User: The target is RNA polymerase subunit sigma-24 from Pseudidiomarina.

Target sequence: MNTGFGTALDSQVVRHAQQGRRDAQRQLFETFQRAVLSSLTGLCRDRELARDLAQDVFIQAFDKLPQLRDPAAIGGWLKQLTVRTALAHFRRPQLLVSEPEDMPEPDARDWLSQADWLSQQDDIKALLSILDDHERQLVWLYLVEEYTHTELAELFSVPAATIRQRYHRALQKLKQRSSA

Starting binder: MSDEEIEALAYFLLMAAIAEALYEDDDDDDKEEYKKLLNRFKYNYKEFLKKLGLDPDDYDFRR

Model: Every structure and outcome here is a computed view of the interface, with no laboratory measurement behind it.

User: The first mutant has Met1Glu, Ala21Leu and Phe48Tyr, at binder positions touching target Arg34, Leu143 and Trp117, respectively. Keep or toss, binding-wise?

Model: Toss; predicted binding worsens, and the starting design remains the incumbent. The mutant has no reliable placement on the target, so contacts cannot show which edit hurts.

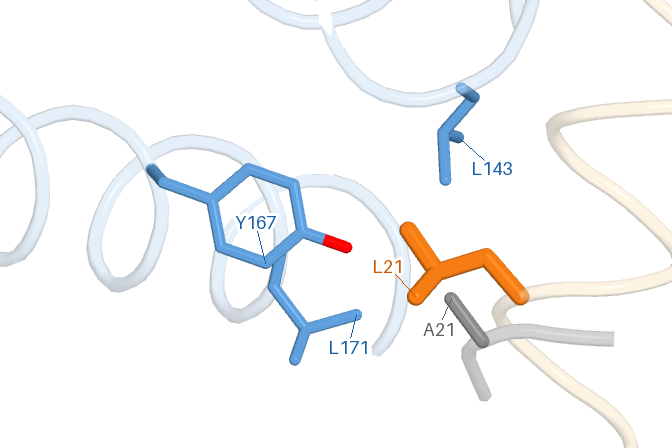
Ala21Leu near target Leu143, Tyr167 and Leu171, with the old side chain gray, the new orange and target residues blue. These views use one predicted model apiece and draw its polar contacts as dashes; some don't hold up in repeat predictions, and the text doesn't count them.

User: Binder Glu7 touches target Thr41 and forms salt bridges with Arg47 and Lys125; binder Tyr45 has no consistent contact. Describe how Glu7Asp with Tyr45Phe binds compared with the incumbent.

Model: It is predicted to bind more weakly and is dropped. Its position on the target is uncertain. The shorter aspartate may struggle to reach both positive charges, though Tyr45Phe could also contribute.

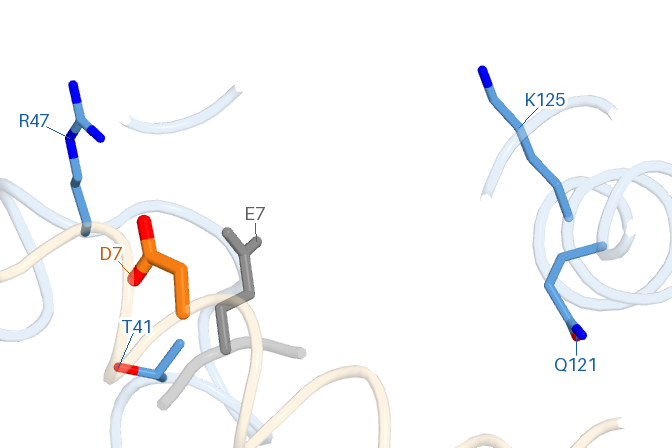
Glu7Asp near target Thr41, Arg47, Gln121 and Lys125.

User: In the binder's first helix, Asp3 touches target Leu37 and pairs with Arg51, while Ala8 touches target Trp117. Is Asp3Tyr with Ala8Val a better binder?

Model: Yes, by prediction, and it becomes the incumbent. Tyr3 gives up the salt bridge but lies against Leu37 and Arg51, while Val8 grazes Trp117 and Gln121. A ring may suit those long side chains, though neither edit is tested alone.

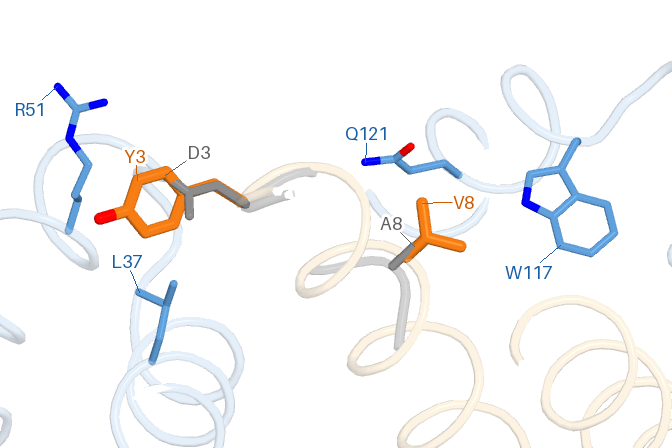
Asp3Tyr and Ala8Val with target Leu37, Arg51, Trp117 and Gln121.

User: Binder Glu4 forms a salt bridge with target Arg47, and binder Ala17 touches target Leu143. Glu4Arg with Ala17Tyr: keep or toss?

Model: Either; predicted binding is about the same, so the incumbent stays. Arg4 puts a positive charge beside Arg47, while Tyr17 covers Leu143 and Val144. The effects might cancel, or both might be small.

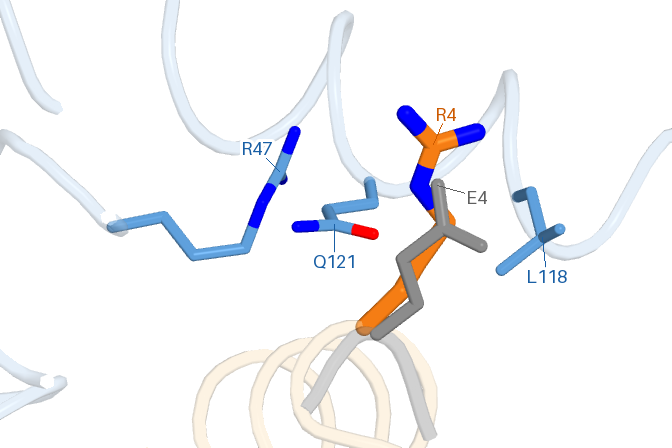
Glu4Arg near target Arg47, Leu118 and Gln121.

User: Next, Glu4Ile changes that same partner of target Arg47, and Lys51Glu changes a second-helix residue with no regular contact. How does this mutant compare?

Model: It is modelled to bind more tightly, and both edits carry forward. Ile4 only brushes target Leu118 and Gln121, while Glu51 rests against and hydrogen-bonds to target Trp117. Binder Arg40 also gains a hydrogen bond to target Gln120. These bonds may explain the gain, and Glu4's salt bridge looks dispensable.

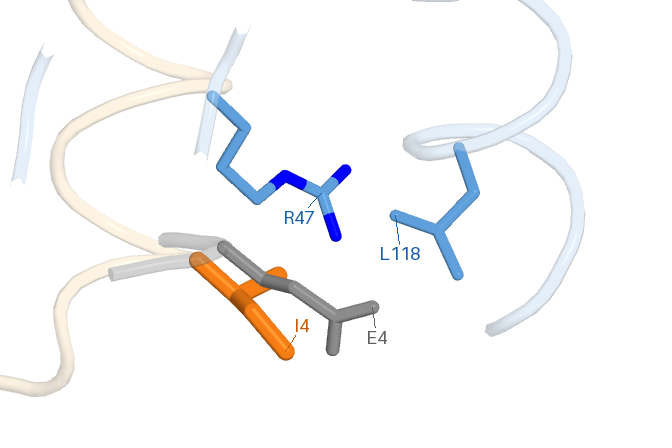
Glu4Ile near target Arg47 and Leu118.

User: Leu13, in the binder's first helix, touches target Val144. Does Leu13Tyr make a better binder?

Model: Yes, it is the better binder in the predictions, and the new incumbent. Tyr13 retains Val144, lies against the target's Met1 and hydrogen-bonds to its backbone. A ring with a polar tip probably serves both roles, even though binder Tyr11 loses hold of target Arg136.

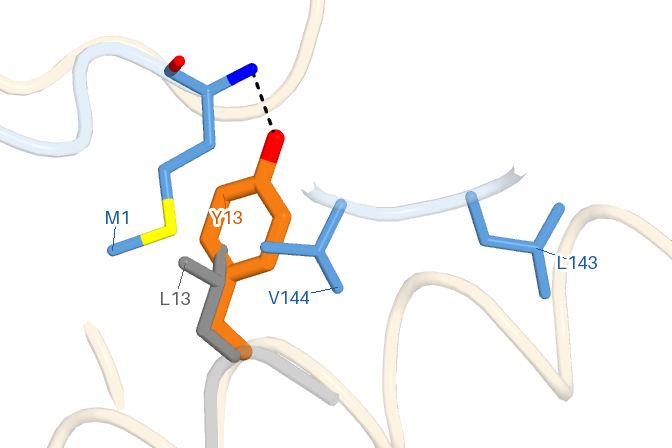
Leu13Tyr with target Met1, Leu143 and Val144.

User: Binder Leu14 sits against target Leu128, Trp140 and Val144, and binder Tyr34 against target Lys175. Leu14Phe with Tyr34Phe: keep or toss?

Model: Keep both; predicted binding improves. Phe14 meets Leu128, Val139 and Trp140, Phe34 stays on Lys175, and binder Tyr11 regains its hydrogen bond to target Arg136. The larger ring at 14 plausibly fills this hydrophobic patch better, but its share cannot be separated from Tyr34Phe's.

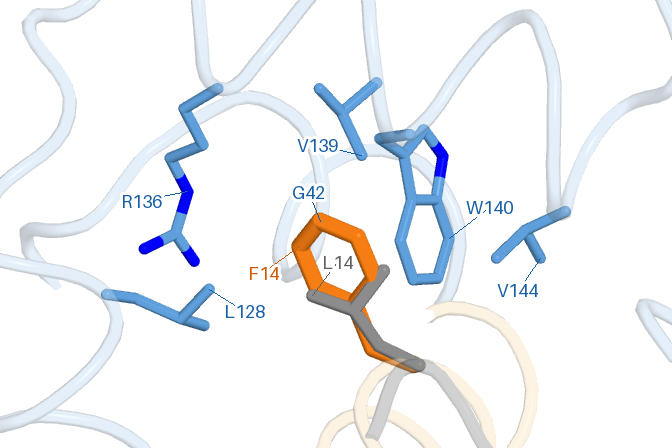
Leu14Phe among target Leu128, Arg136, Val139, Trp140 and Val144.

User: Binder Tyr3 lies on target Leu37 and Arg51, and binder Ile4 skims target Arg51 and Leu118. Describe how Tyr3Thr with Ile4Tyr compares.

Model: It is expected to bind more weakly than the incumbent and is discarded. Thr3 retains only Leu37, and Tyr4 makes glancing contact with target Arg47, Arg51 and Asp107. Binder Glu7 also loses its salt bridge to target Lys125. A ring at 4 seemingly cannot replace the one at 3.

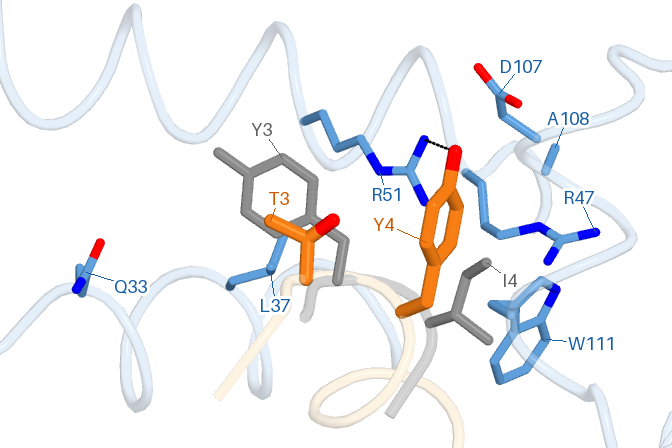
Tyr3Thr and Ile4Tyr near target Leu37, Arg47, Arg51 and Asp107.

User: Binder Ile18 contacts target Val139 and Leu174, and binder loop residue Arg62 hydrogen-bonds to target Leu143's backbone. Is Ile18Gln with Arg62Lys an improvement?

Model: No, it is predicted to be a far poorer binder, with no dependable binding arrangement, so the incumbent stays. A polar amide among hydrophobic side chains is a plausible cause, although lysine might also fail to reproduce arginine's hydrogen bond.

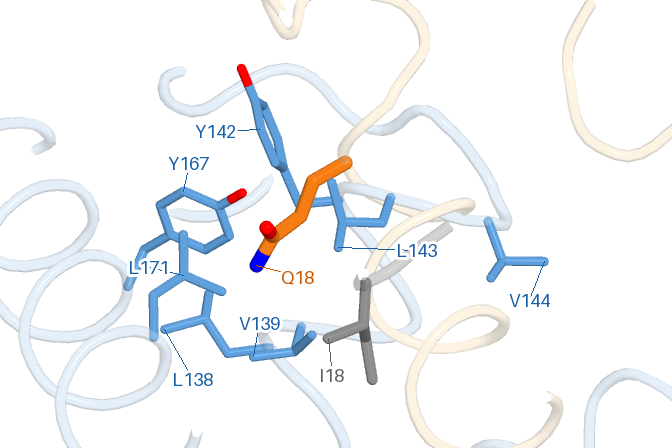
Ile18Gln, laid onto the earlier design's pose, near target Val139, Tyr142, Leu143 and Leu171.

User: Leu22, late in the binder's first helix, touches target Leu171 and Lys175. Leu22Val: keep or toss?

Model: Toss; computed binding worsens. Val22 keeps Lys175 but loses Leu171, probably because it is too short, and valine is also less suited to helices. Farther away, binder Glu7 trades its salt bridges with target Arg47 and Lys125 for one with Arg51.

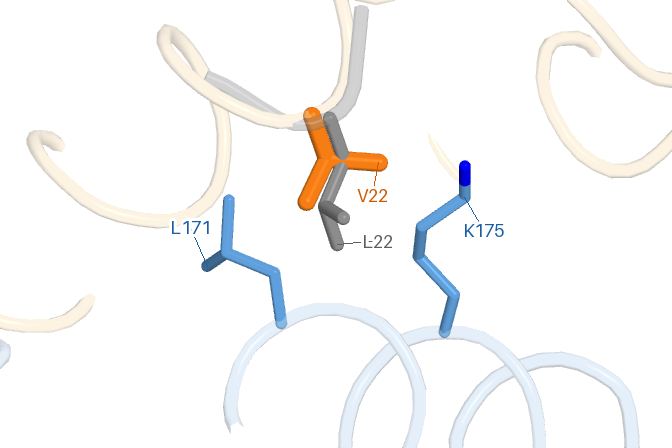
Leu22Val beside target Leu171 and Lys175.

User: Binder Phe14 contacts target Leu128, Val139 and Trp140, and binder Glu51 hydrogen-bonds to target Trp117. How does Phe14Leu with Glu51Ile bind?

Model: More weakly than the incumbent, according to the predictions, so it is set aside. Leu14 swaps Val139 for Val144, and Ile51 leaves Trp117 for target Trp111 and Leu112. Losing the ring, the hydrogen bond or both could be responsible.

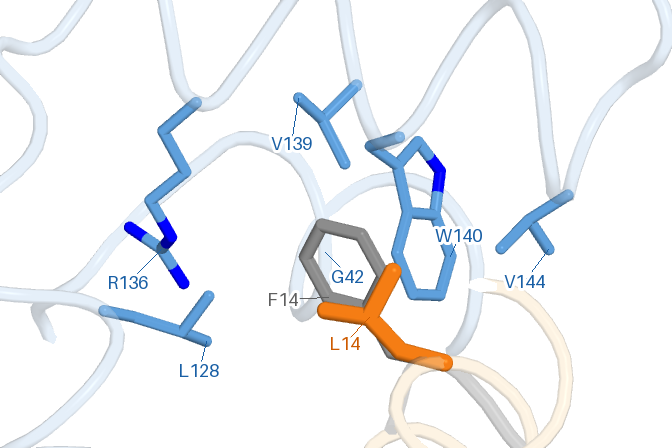
Phe14Leu among target Leu128, Val139, Trp140 and Val144.

User: Binder Glu7 now touches target Thr41, pairs with Arg47 and Lys125, and hydrogen-bonds to Gln121. Is Glu7Tyr a better binder?

Model: No, its predicted binding is far poorer, and Glu7 stays. Tyr7 lies against Thr41 and Arg47 but forms none of those polar bonds, and binder Tyr11 loses target Gln121 and Arg136. Taken with the aspartate mutant, this suggests the site needs both negative charge and reach.

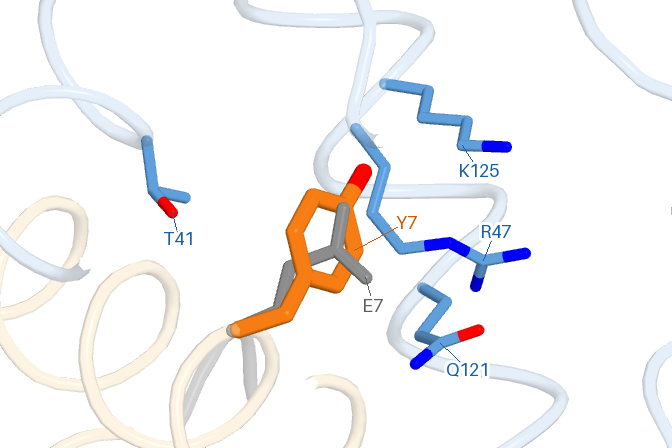
Glu7Tyr with target Thr41, Arg47, Gln121 and Lys125.

User: Binder Arg40 hydrogen-bonds to target Gln120, and binder loop residue Asp60 grazes target Asn2. Arg40Ile with Asp60Ser: keep or toss?

Model: Either; modelled binding is essentially unaffected, and the incumbent stands. Ile40 has no lasting contact, while Ser60 skims the target's Met1 and Asn2. The bond from position 40 appears not to be essential.

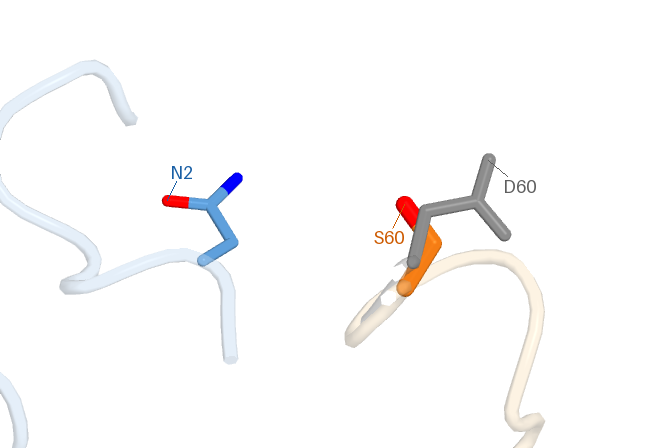
Asp60Ser beside target Asn2.

User: Binder loop residue Asp26 has no stable contact. In the second helix, Arg40 and Asn44 hydrogen-bond to target Gln120, and Asn44 also touches target Trp117. Describe how Asp26Asn, Arg40His and Asn44Ala bind together.

Model: This mutant is predicted to bind more tightly and becomes the incumbent. Asn26 rests against and hydrogen-bonds to target Lys175, His40 preserves the bond to Gln120, and Ala44 only brushes Trp117 and Gln120. The added hold on Lys175 may help, but no edit is isolated.

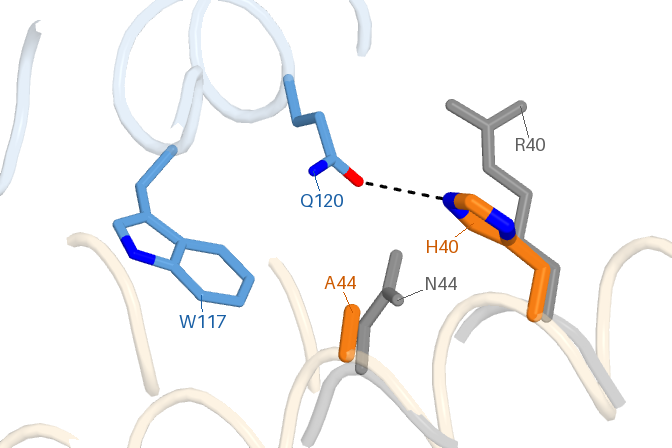
Arg40His and Asn44Ala with target Trp117 and Gln120.

User: Binder Ile4 lightly touches target Leu118, and binder Ala17 grazes target Leu143 and Val144. Is Ile4Asp with Ala17Arg the better binder?

Model: No, they are on par in the predictions, so the incumbent remains. Asp4 forms a salt bridge with target Arg47. Arg17 covers Leu143 and Val144, hydrogen-bonds to Leu143's backbone and pairs with target Glu146. These favorable-looking contacts do not explain the lack of gain.

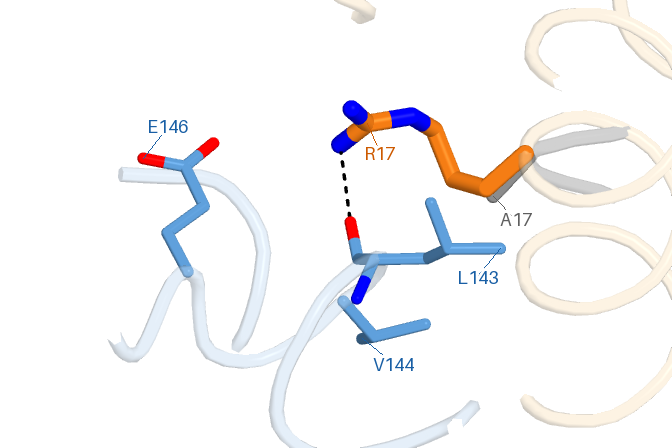
Ala17Arg with target Leu143, Val144 and Glu146.

User: Which design is best overall?

Model: The incumbent, which carries Asp3Tyr, Glu4Ile, Ala8Val, Leu13Tyr, Leu14Phe, Asp26Asn, Tyr34Phe, Arg40His, Asn44Ala and Lys51Glu. It is predicted to bind far better than the starting design, with a confidently modelled interface.

Final binder: MSYIEIEVLAYFYFMAAIAEALYEDNDDDDKEEFKKLLNHFKYAYKEFLKELGLDPDDYDFRR

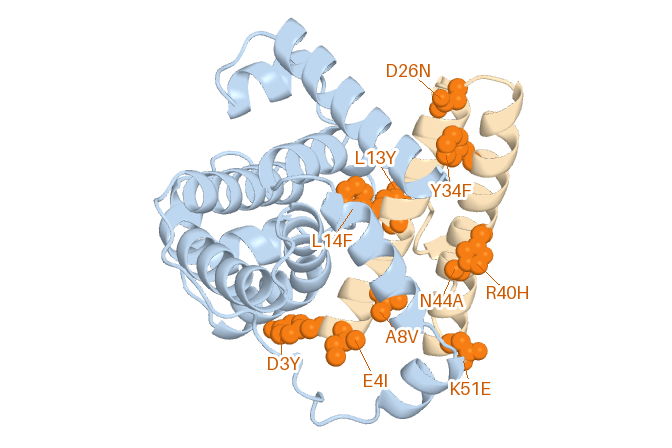
The whole final complex, with the target pale blue, the binder pale orange and side chains that differ from the start as orange spheres.

User: What does this target want from a binder?

Model: The predictions favor a first helix with a broad hydrophobic face: binder Phe14 against target Leu128, Val139 and Trp140, Ile18 against Val139 and Leu174, and Leu22 reaching Leu171. Binder Tyr11 and Phe12, never edited, cover the area around target Ile124. Tyrosine is favored at binder position 13, where it can reach the target's backbone, and probably at 3, over target Leu37 and Arg51.

Among polar contacts, they most clearly favor glutamate at binder position 7, facing target Arg47. Binder Glu51 beside target Trp117 and binder Asn26 beside target Lys175 also appear useful, though, like Tyr3 and Phe14, they arrive alongside other edits.

The predictions argue against replacing Glu7 with a ring or shortening Leu22 and, less certainly, against shortening Glu7 or making position 18 polar. Extra salt bridges at binder positions 4 and 17 bring no predicted gain together, so added contacts alone are a poor guide.